The target is a YraN family protein from Rhodanobacteraceae: MRAAGALFEQRACAELQRAGLKLLDRNYTTRYGEIDLVMLDRDTVAFVEVRHRLTNSHGHAATTVTASKQRKLVQTAELWLATHPYYGNHPCRFDVVSYDGPVDRAEMAWWKQAFDAM

The starting binder is a nanobody (VHH): QVQLVESGGGLAKPGGSLRLSCVATGTIINVFSSGWYRQAPGKDRELVAEIYVLNTTKYADSVKGRFTISRDDAKNAVYLQMSDLKSEDTAVYYCNIQTVLRIGSGFDFTDYWGQGTRVTVSS

Backbone model:
Amino acid sequence: MRAAGALFEQRACAELQRAGLKLLDRNYTTRYGEIDLVMLDRDTVAFVEVRHRLTNSHGHAATTVTASKQRKLVQTAELWLATHPYYGNHPCRFDVVSYDGPVDRAEMAWWKQAFDAM
Amino acid sequence: QVQLVESGGGLAKPGGSLRLSCVATGTIINVFSSGWYRQAPGKDRELVAEIYVLNTTKYADSVKGRFTISRDDAKNAVYLQMSDLKSEDTAVYYCNIQTVLRIGSGFDFTDYWGQGTRVTVSS
């Protein structure tokens, strides 16, 4: 049995692949944090955070990644890039894929470059 | 063998500026961070500035706003622009490059150090 988070990560991966992106890595876990998906969009490496909200949250928080989470994602991405030097000179970005609603009918949104590394 | 060659140190007056350079010879791959540390007489070596793969930076509180780290990947170089120098900045400055390799489920970090370049700030 798959956890609901893993289900949405699989859905996001499939949707991104239909959009033409290639999967480079998934569930990349370090002591700094975890990246749900690493995708290649043409020449750009996209680090993807997948989020699910069962009900509407205050103020569009479904697409907002906290500063603390952003920092962890950036640190984890820096480690991924350092250990995958082929992609070291590729542009990169941070995306969020959000799903809002019940598992069986959640609405997907894909936010390209949802935040910057700084 | 990889060697880090620092330059740009010397004597400065308070309020002055210096630019430190560090050039890596040989091939370095898997670079995670590059940075500058310093050690004043009788004190421990301390981080001054660090720049990571995505150009995020970290500065010691004592230099924030006065020093700027940058890098030039084409030249295998990292730089420290020091402005508004103070006597407290007197130290030997060391270039550091940290590389990383994945080992099983973990990571192995390796530090490379330069020999140091002396900065003296005095009236």

All structures and binding effects described here are computed, not measured.

The first design carries I103V in CDR3 (numbering is sequential along each chain), where Ile103 makes no lasting contact with the target. The edit leaves predicted binding basically where it was. Val103 also finds no steady partner, which probably explains the indifference. The starting nanobody remains the reference, meaning the best design so far, on which the next is built and against which it is judged.

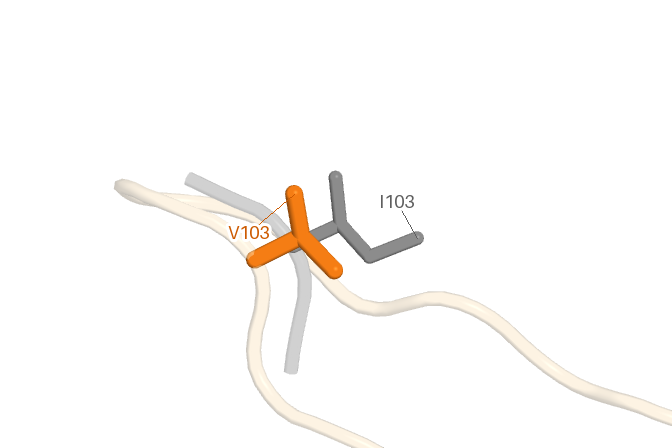
I103V, with the old side chain in gray and the new in orange; target residues, blue in close-ups, are too distant to be drawn here. Each close-up shows one of several predicted models, with close polar atoms joined by dashes; only those that persist from model to model count as bonds in the text.

Y52F+N55A changes CDR2, where Tyr52 rests against Glu78 on a target helix and Asn55 grazes the target's Glu78 and Met118. Given these edits, predicted binding rises. Phe52 keeps the packing against Glu78, and Ala55 brushes only that residue. Shedding polar groups that make no steady hydrogen bond to the target may make the loop easier to bury, but the contacts change little and neither edit is tested alone. This design becomes the reference.

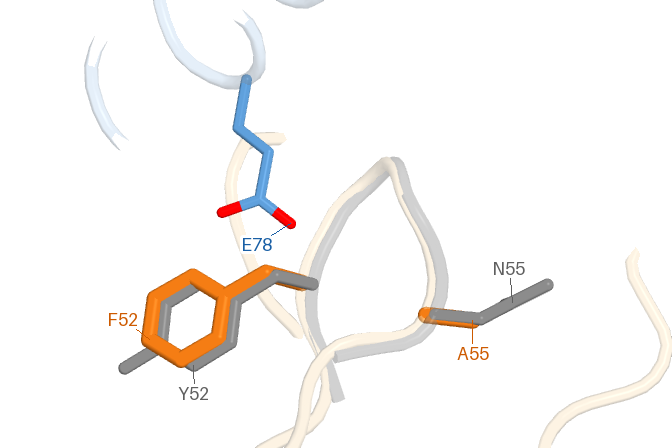
Y52F+N55A beside the target's Glu78.

N30T+T56L replaces Asn30 in CDR1, which hydrogen-bonds to the backbone of the target's Ala82, and Thr56 in CDR2, which hydrogen-bonds to the target's Glu78 and lies against its Ala117 and Met118. Engineered into the reference, the pair greatly loosens predicted binding and is dropped. No reliable bound arrangement emerges. Leucine lacks the hydroxyl of Thr56, and the shorter threonine at position 30 may not reach the target backbone, so either edit could be responsible.

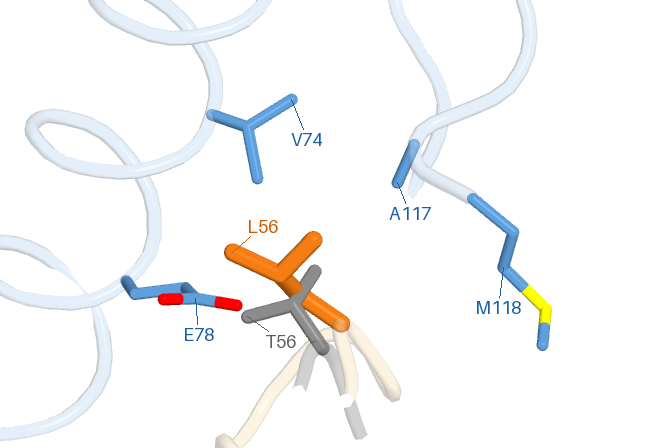
T56L with the target's Val74, Glu78, Ala117 and Met118.

F107N+F109P alters CDR3, where Phe107 sits against the target's Thr30, Leu79 and Thr83, and Phe109 also meets Leu79. This variant is expected to bind far less strongly than the reference, which stays. Its position on the target is uncertain. Removing both rings probably strips the nonpolar cover from Leu79, and proline may also reshape the loop.

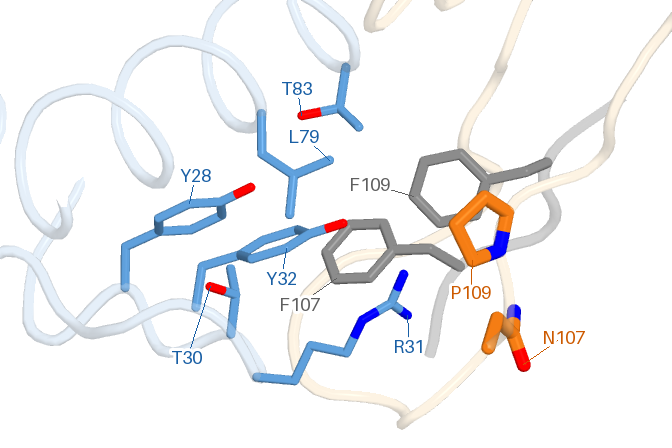
F107N+F109P with the target's Tyr28, Thr30, Arg31, Tyr32, Leu79 and Thr83.

T56I changes only Thr56, the hydrogen-bond partner of the target's Glu78 and a neighbor of its Ala117 and Met118. With this edit, the binder's modelled hold on the target loosens sharply, and the reference is kept. The variant cannot be placed with confidence. Isoleucine is branched like threonine but is larger and has no hydroxyl, so the site appears to need a small hydrogen-bonding side chain. That would also fit the earlier design containing T56L.

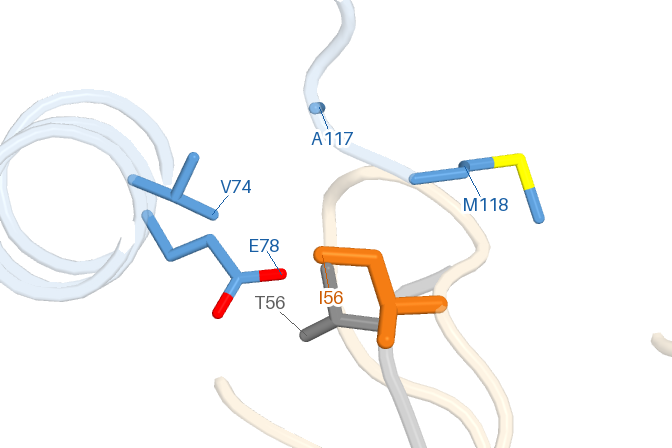
T56I with the target's Val74, Glu78, Ala117 and Met118.

F109T removes the CDR3 ring of Phe109, which leans on the target's Leu79. The prediction classes it as roughly affinity-neutral, and it is not carried forward. Thr109 has no lasting contact, and the binder's Thr56 and Phe107 let go of the target's Met118 and Thr83, respectively. New packing may compensate: binder Phe32 on target Tyr32, binder Arg102 on target His84, and binder Phe107 on target Arg31.

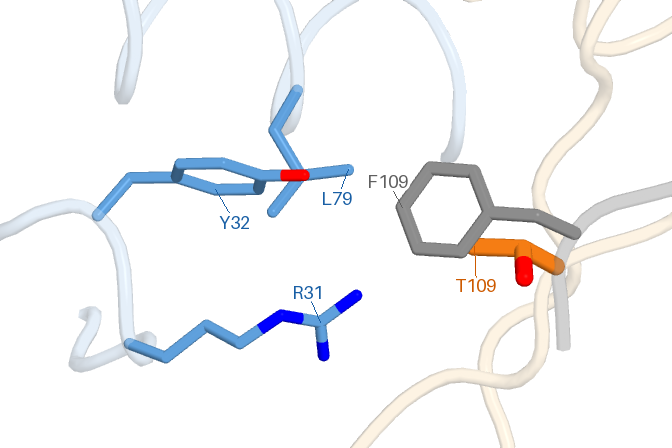
F109T with the target's Arg31, Tyr32 and Leu79.

R102Q replaces a CDR3 arginine that only skims the target's Thr83 and His84. The edit pushes predicted binding upward. Gln102 settles against Thr83, the binder's Phe32 gains the target's Tyr32, and the binder's Phe109 gains the target's Arg31, while binder Thr56 loses target Met118. A shorter, uncharged side chain plausibly fits better at this end of the target helix. The design becomes the reference, now Y52F+N55A+R102Q.

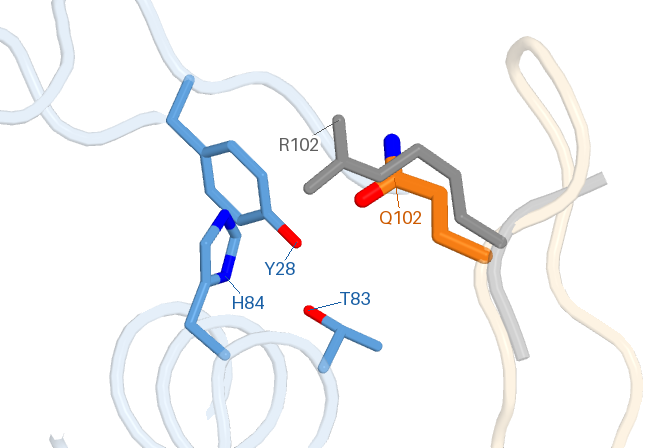
R102Q with the target's Tyr28, Thr83 and His84.

F109L returns to Phe109, which now touches both Arg31 and Leu79 of the target. Given this edit, computed binding drops, so phenylalanine stays. Leu109 merely brushes the target's Tyr32. The binder's Phe107 trades the target's Thr83 for Arg31, and binder Asn30 loses its hydrogen bond to target Ala82. Since threonine is tolerated at 109 in the earlier reference, the ring is not always needed; the cost here may come from the wider rearrangement, or from the ring mattering more alongside Gln102.

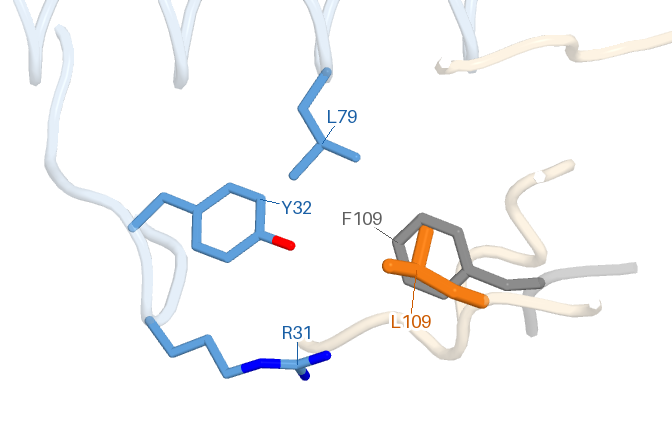
F109L with the target's Arg31, Tyr32 and Leu79.

N30P+V53A+L54D+L101F spans all three CDRs. Asn30 bonds to the backbone of target Ala82, Val53 rests on target Glu78 and Leu81, and Leu101 grazes target Thr83. Leu54 hydrogen-bonds through its backbone to the target's Glu78 and nestles among that residue, Leu81, Cys92, Phe94 and Ala117. Built into the reference, these edits severely weaken predicted binding and are discarded. No dependable complex is obtained. A charged aspartate in the largely nonpolar site of Leu54 is a likely cause, though the other edits may contribute.

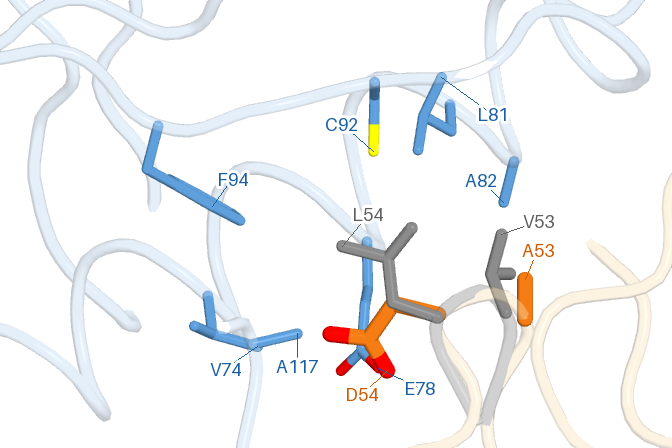
V53A+L54D, overlaid on the reference pose, with the target's Glu78, Leu81, Cys92, Phe94 and Ala117.

F107L swaps the CDR3 ring lying against the target's Thr30, Leu79 and Thr83. In the prediction, this variant seems to bind about as strongly as the reference, which is retained. Leu107 keeps the first two partners but not Thr83, and binder Gln102 gains a hydrogen bond to target Tyr28. The binder's Phe32 and Phe109 lose the target's Tyr32 and Arg31, respectively. A smaller hydrophobic side chain apparently suffices here, with gains and losses balancing.

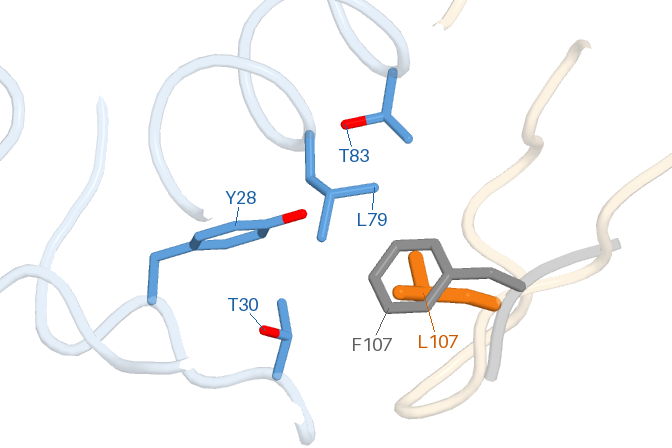
F107L with the target's Tyr28, Thr30, Leu79 and Thr83.

L54R+A55V+L101M+F109L replaces Leu54, seated among the target's Glu78, Leu81, Cys92, Phe94 and Ala117, and Phe109, which meets the target's Arg31 and Leu79. The binder's Ala55 and Leu101 make only glancing contacts. With these edits, the predicted hold on the target loosens greatly, and none is kept. The binding geometry is unresolved. Arginine is probably too long and too polar for the Leu54 site, but F109L is already unfavorable alone, and the loss cannot be assigned to one edit.

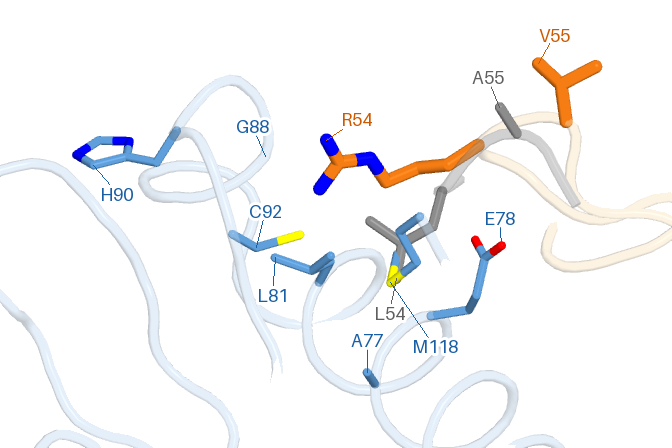
L54R+A55V with the target's Ala77, Glu78, Leu81, Gly88, His90, Cys92 and Met118.

V31I+F32L+Q98R+F107L combines CDR1 and CDR3 edits. Val31 grazes the target's Ala82, Phe32 lies on the target's Tyr32, Glu78, Leu79 and Ala82, Gln98 has no steady partner, and Phe107 meets the target's Thr30, Leu79 and Thr83. The prediction classes the set as affinity-enhancing, and it becomes the reference.

Ile31 still only grazes the target, Arg98 makes no lasting contact, and Leu32 keeps the helix contacts but releases the target's Tyr32. That tyrosine now meets the binder's Leu107 and Phe109, which give up the target's Thr83 and Arg31, respectively, while binder Gln102 hydrogen-bonds to target Tyr28. The smaller leucines may let the loops fit together more closely on the target. F107L alone is neutral and yields the same hydrogen bond, so the gain seems to need at least one of the other edits.

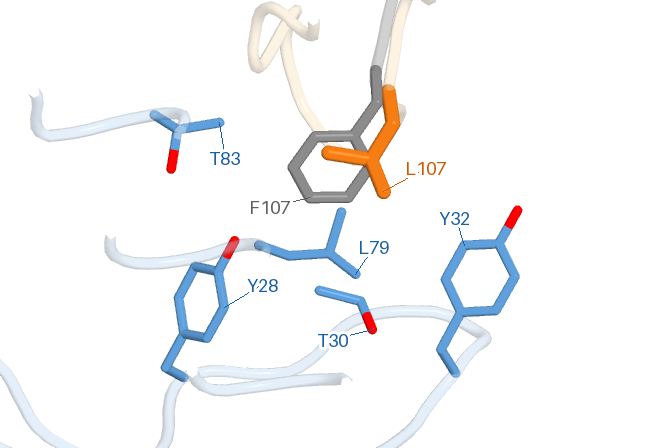
F107L with the target's Tyr28, Thr30, Tyr32, Leu79 and Thr83.

V53N+Q102N changes Val53 in CDR2, which rests on the target's Glu78 and Leu81, and Gln102 in CDR3, which bonds to the target's Tyr28 and touches its Thr83. The pair pushes predicted binding downward and is not adopted. Asn53 makes a backbone hydrogen bond to Glu78 but loses the valine's packing, while Asn102 keeps Thr83 and loses Tyr28. Both the missing nonpolar contact and the shorter reach of asparagine at 102 may matter.

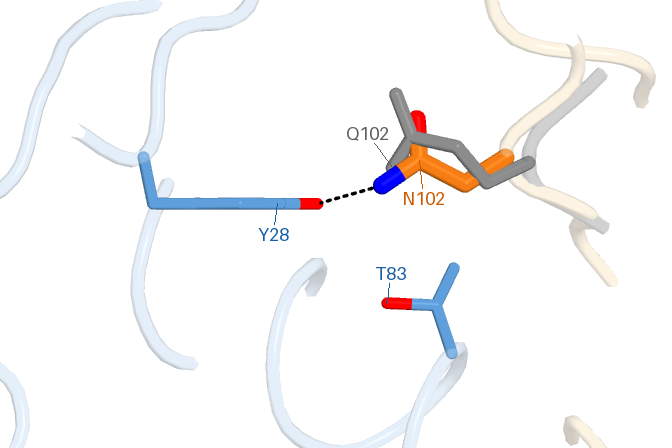
Q102N with the target's Tyr28 and Thr83.

N30F+L54M+Q102K+L107I replaces Asn30 and Gln102, the hydrogen-bond partners of the target's Ala82 and Tyr28. It also changes Leu54, in the patch around target Leu81 and Phe94, and Leu107, on target Thr30, Tyr32 and Leu79. Given these edits, modelled binding drops steeply, and the reference stands. With no trustworthy placement, contacts cannot explain the result, although losing both hydrogen bonds while reshaping two packing residues could plausibly account for it.

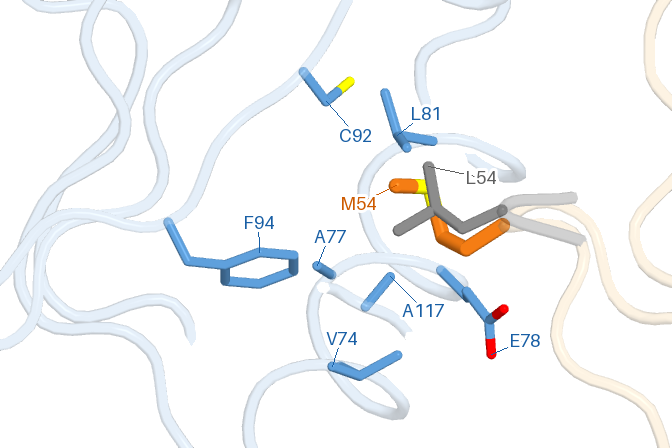
L54M, overlaid on the reference pose, with the target's Val74, Ala77, Glu78, Leu81, Cys92, Phe94 and Ala117.

L32Y+F52M+T56I+V100W alters residues facing the target helix. Leu32 touches the target's Glu78, Leu79 and Ala82, Phe52 leans on Glu78, Thr56 bonds to Glu78 and touches target Ala117, and Val100 meets target Leu79 and Thr83. Introduced into the reference, the set greatly loosens predicted binding and is rejected. No convincing bound structure results. T56I, very damaging alone in an earlier reference, may be enough, and the bulkier tyrosine and tryptophan could add crowding.

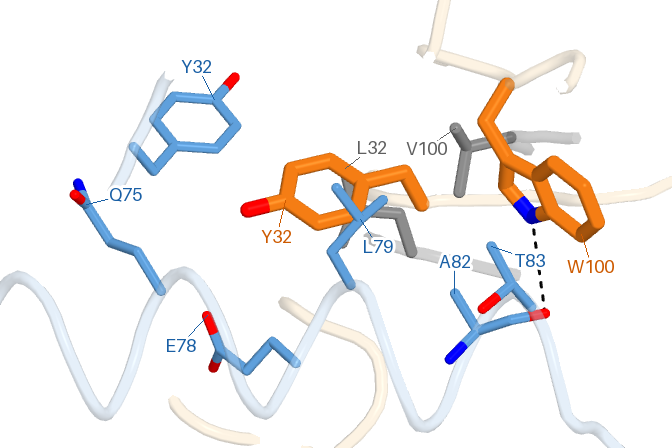
L32Y+V100W with the target's Tyr32, Gln75, Glu78, Leu79, Ala82 and Thr83.

The best design overall is V31I+F32L+Y52F+N55A+Q98R+R102Q+F107L. It has a confidently modelled interface and is predicted to bind far better than the starting nanobody.

Its sequence is: QVQLVESGGGLAKPGGSLRLSCVATGTIINILSSGWYRQAPGKDRELVAEIFVLATTKYADSVKGRFTISRDDAKNAVYLQMSDLKSEDTAVYYCNIRTVLQIGSGLDFTDYWGQGTRVTVSS

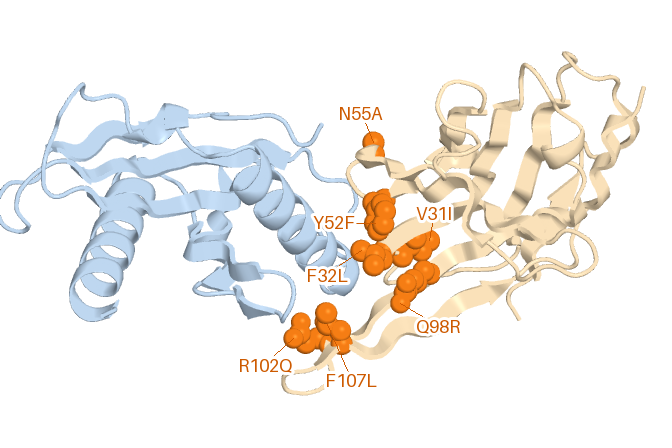
The final complex, with the target in pale blue, the binder in pale orange and side chains that differ from the start as orange spheres.

The predictions favor a binder that covers the target helix from Glu78 to Thr83 with nonpolar side chains and well-placed hydrogen bonds. In CDR2, that means Phe52 and Val53 against the helix, Leu54 in the patch formed by the target's Leu81, Cys92, Phe94 and Ala117, and the small, hydroxyl-bearing Thr56 bonded to target Glu78. The binder's hydrophobic Leu32, Val100, Leu107 and Phe109 surround target Leu79, with no ring required at 32 or 107. The neutral amides of binder Asn30 and Gln102 reach the target's Ala82 backbone and Tyr28.

The clearest edit to avoid is a larger nonpolar residue in place of Thr56, and leucine at 109 is also disfavored. On the less direct evidence of combined edits, the predictions also argue against a charge at 54, replacing Asn30, asparagine at 53 and 102, and stripping the large hydrophobic side chains from 107 and 109 together.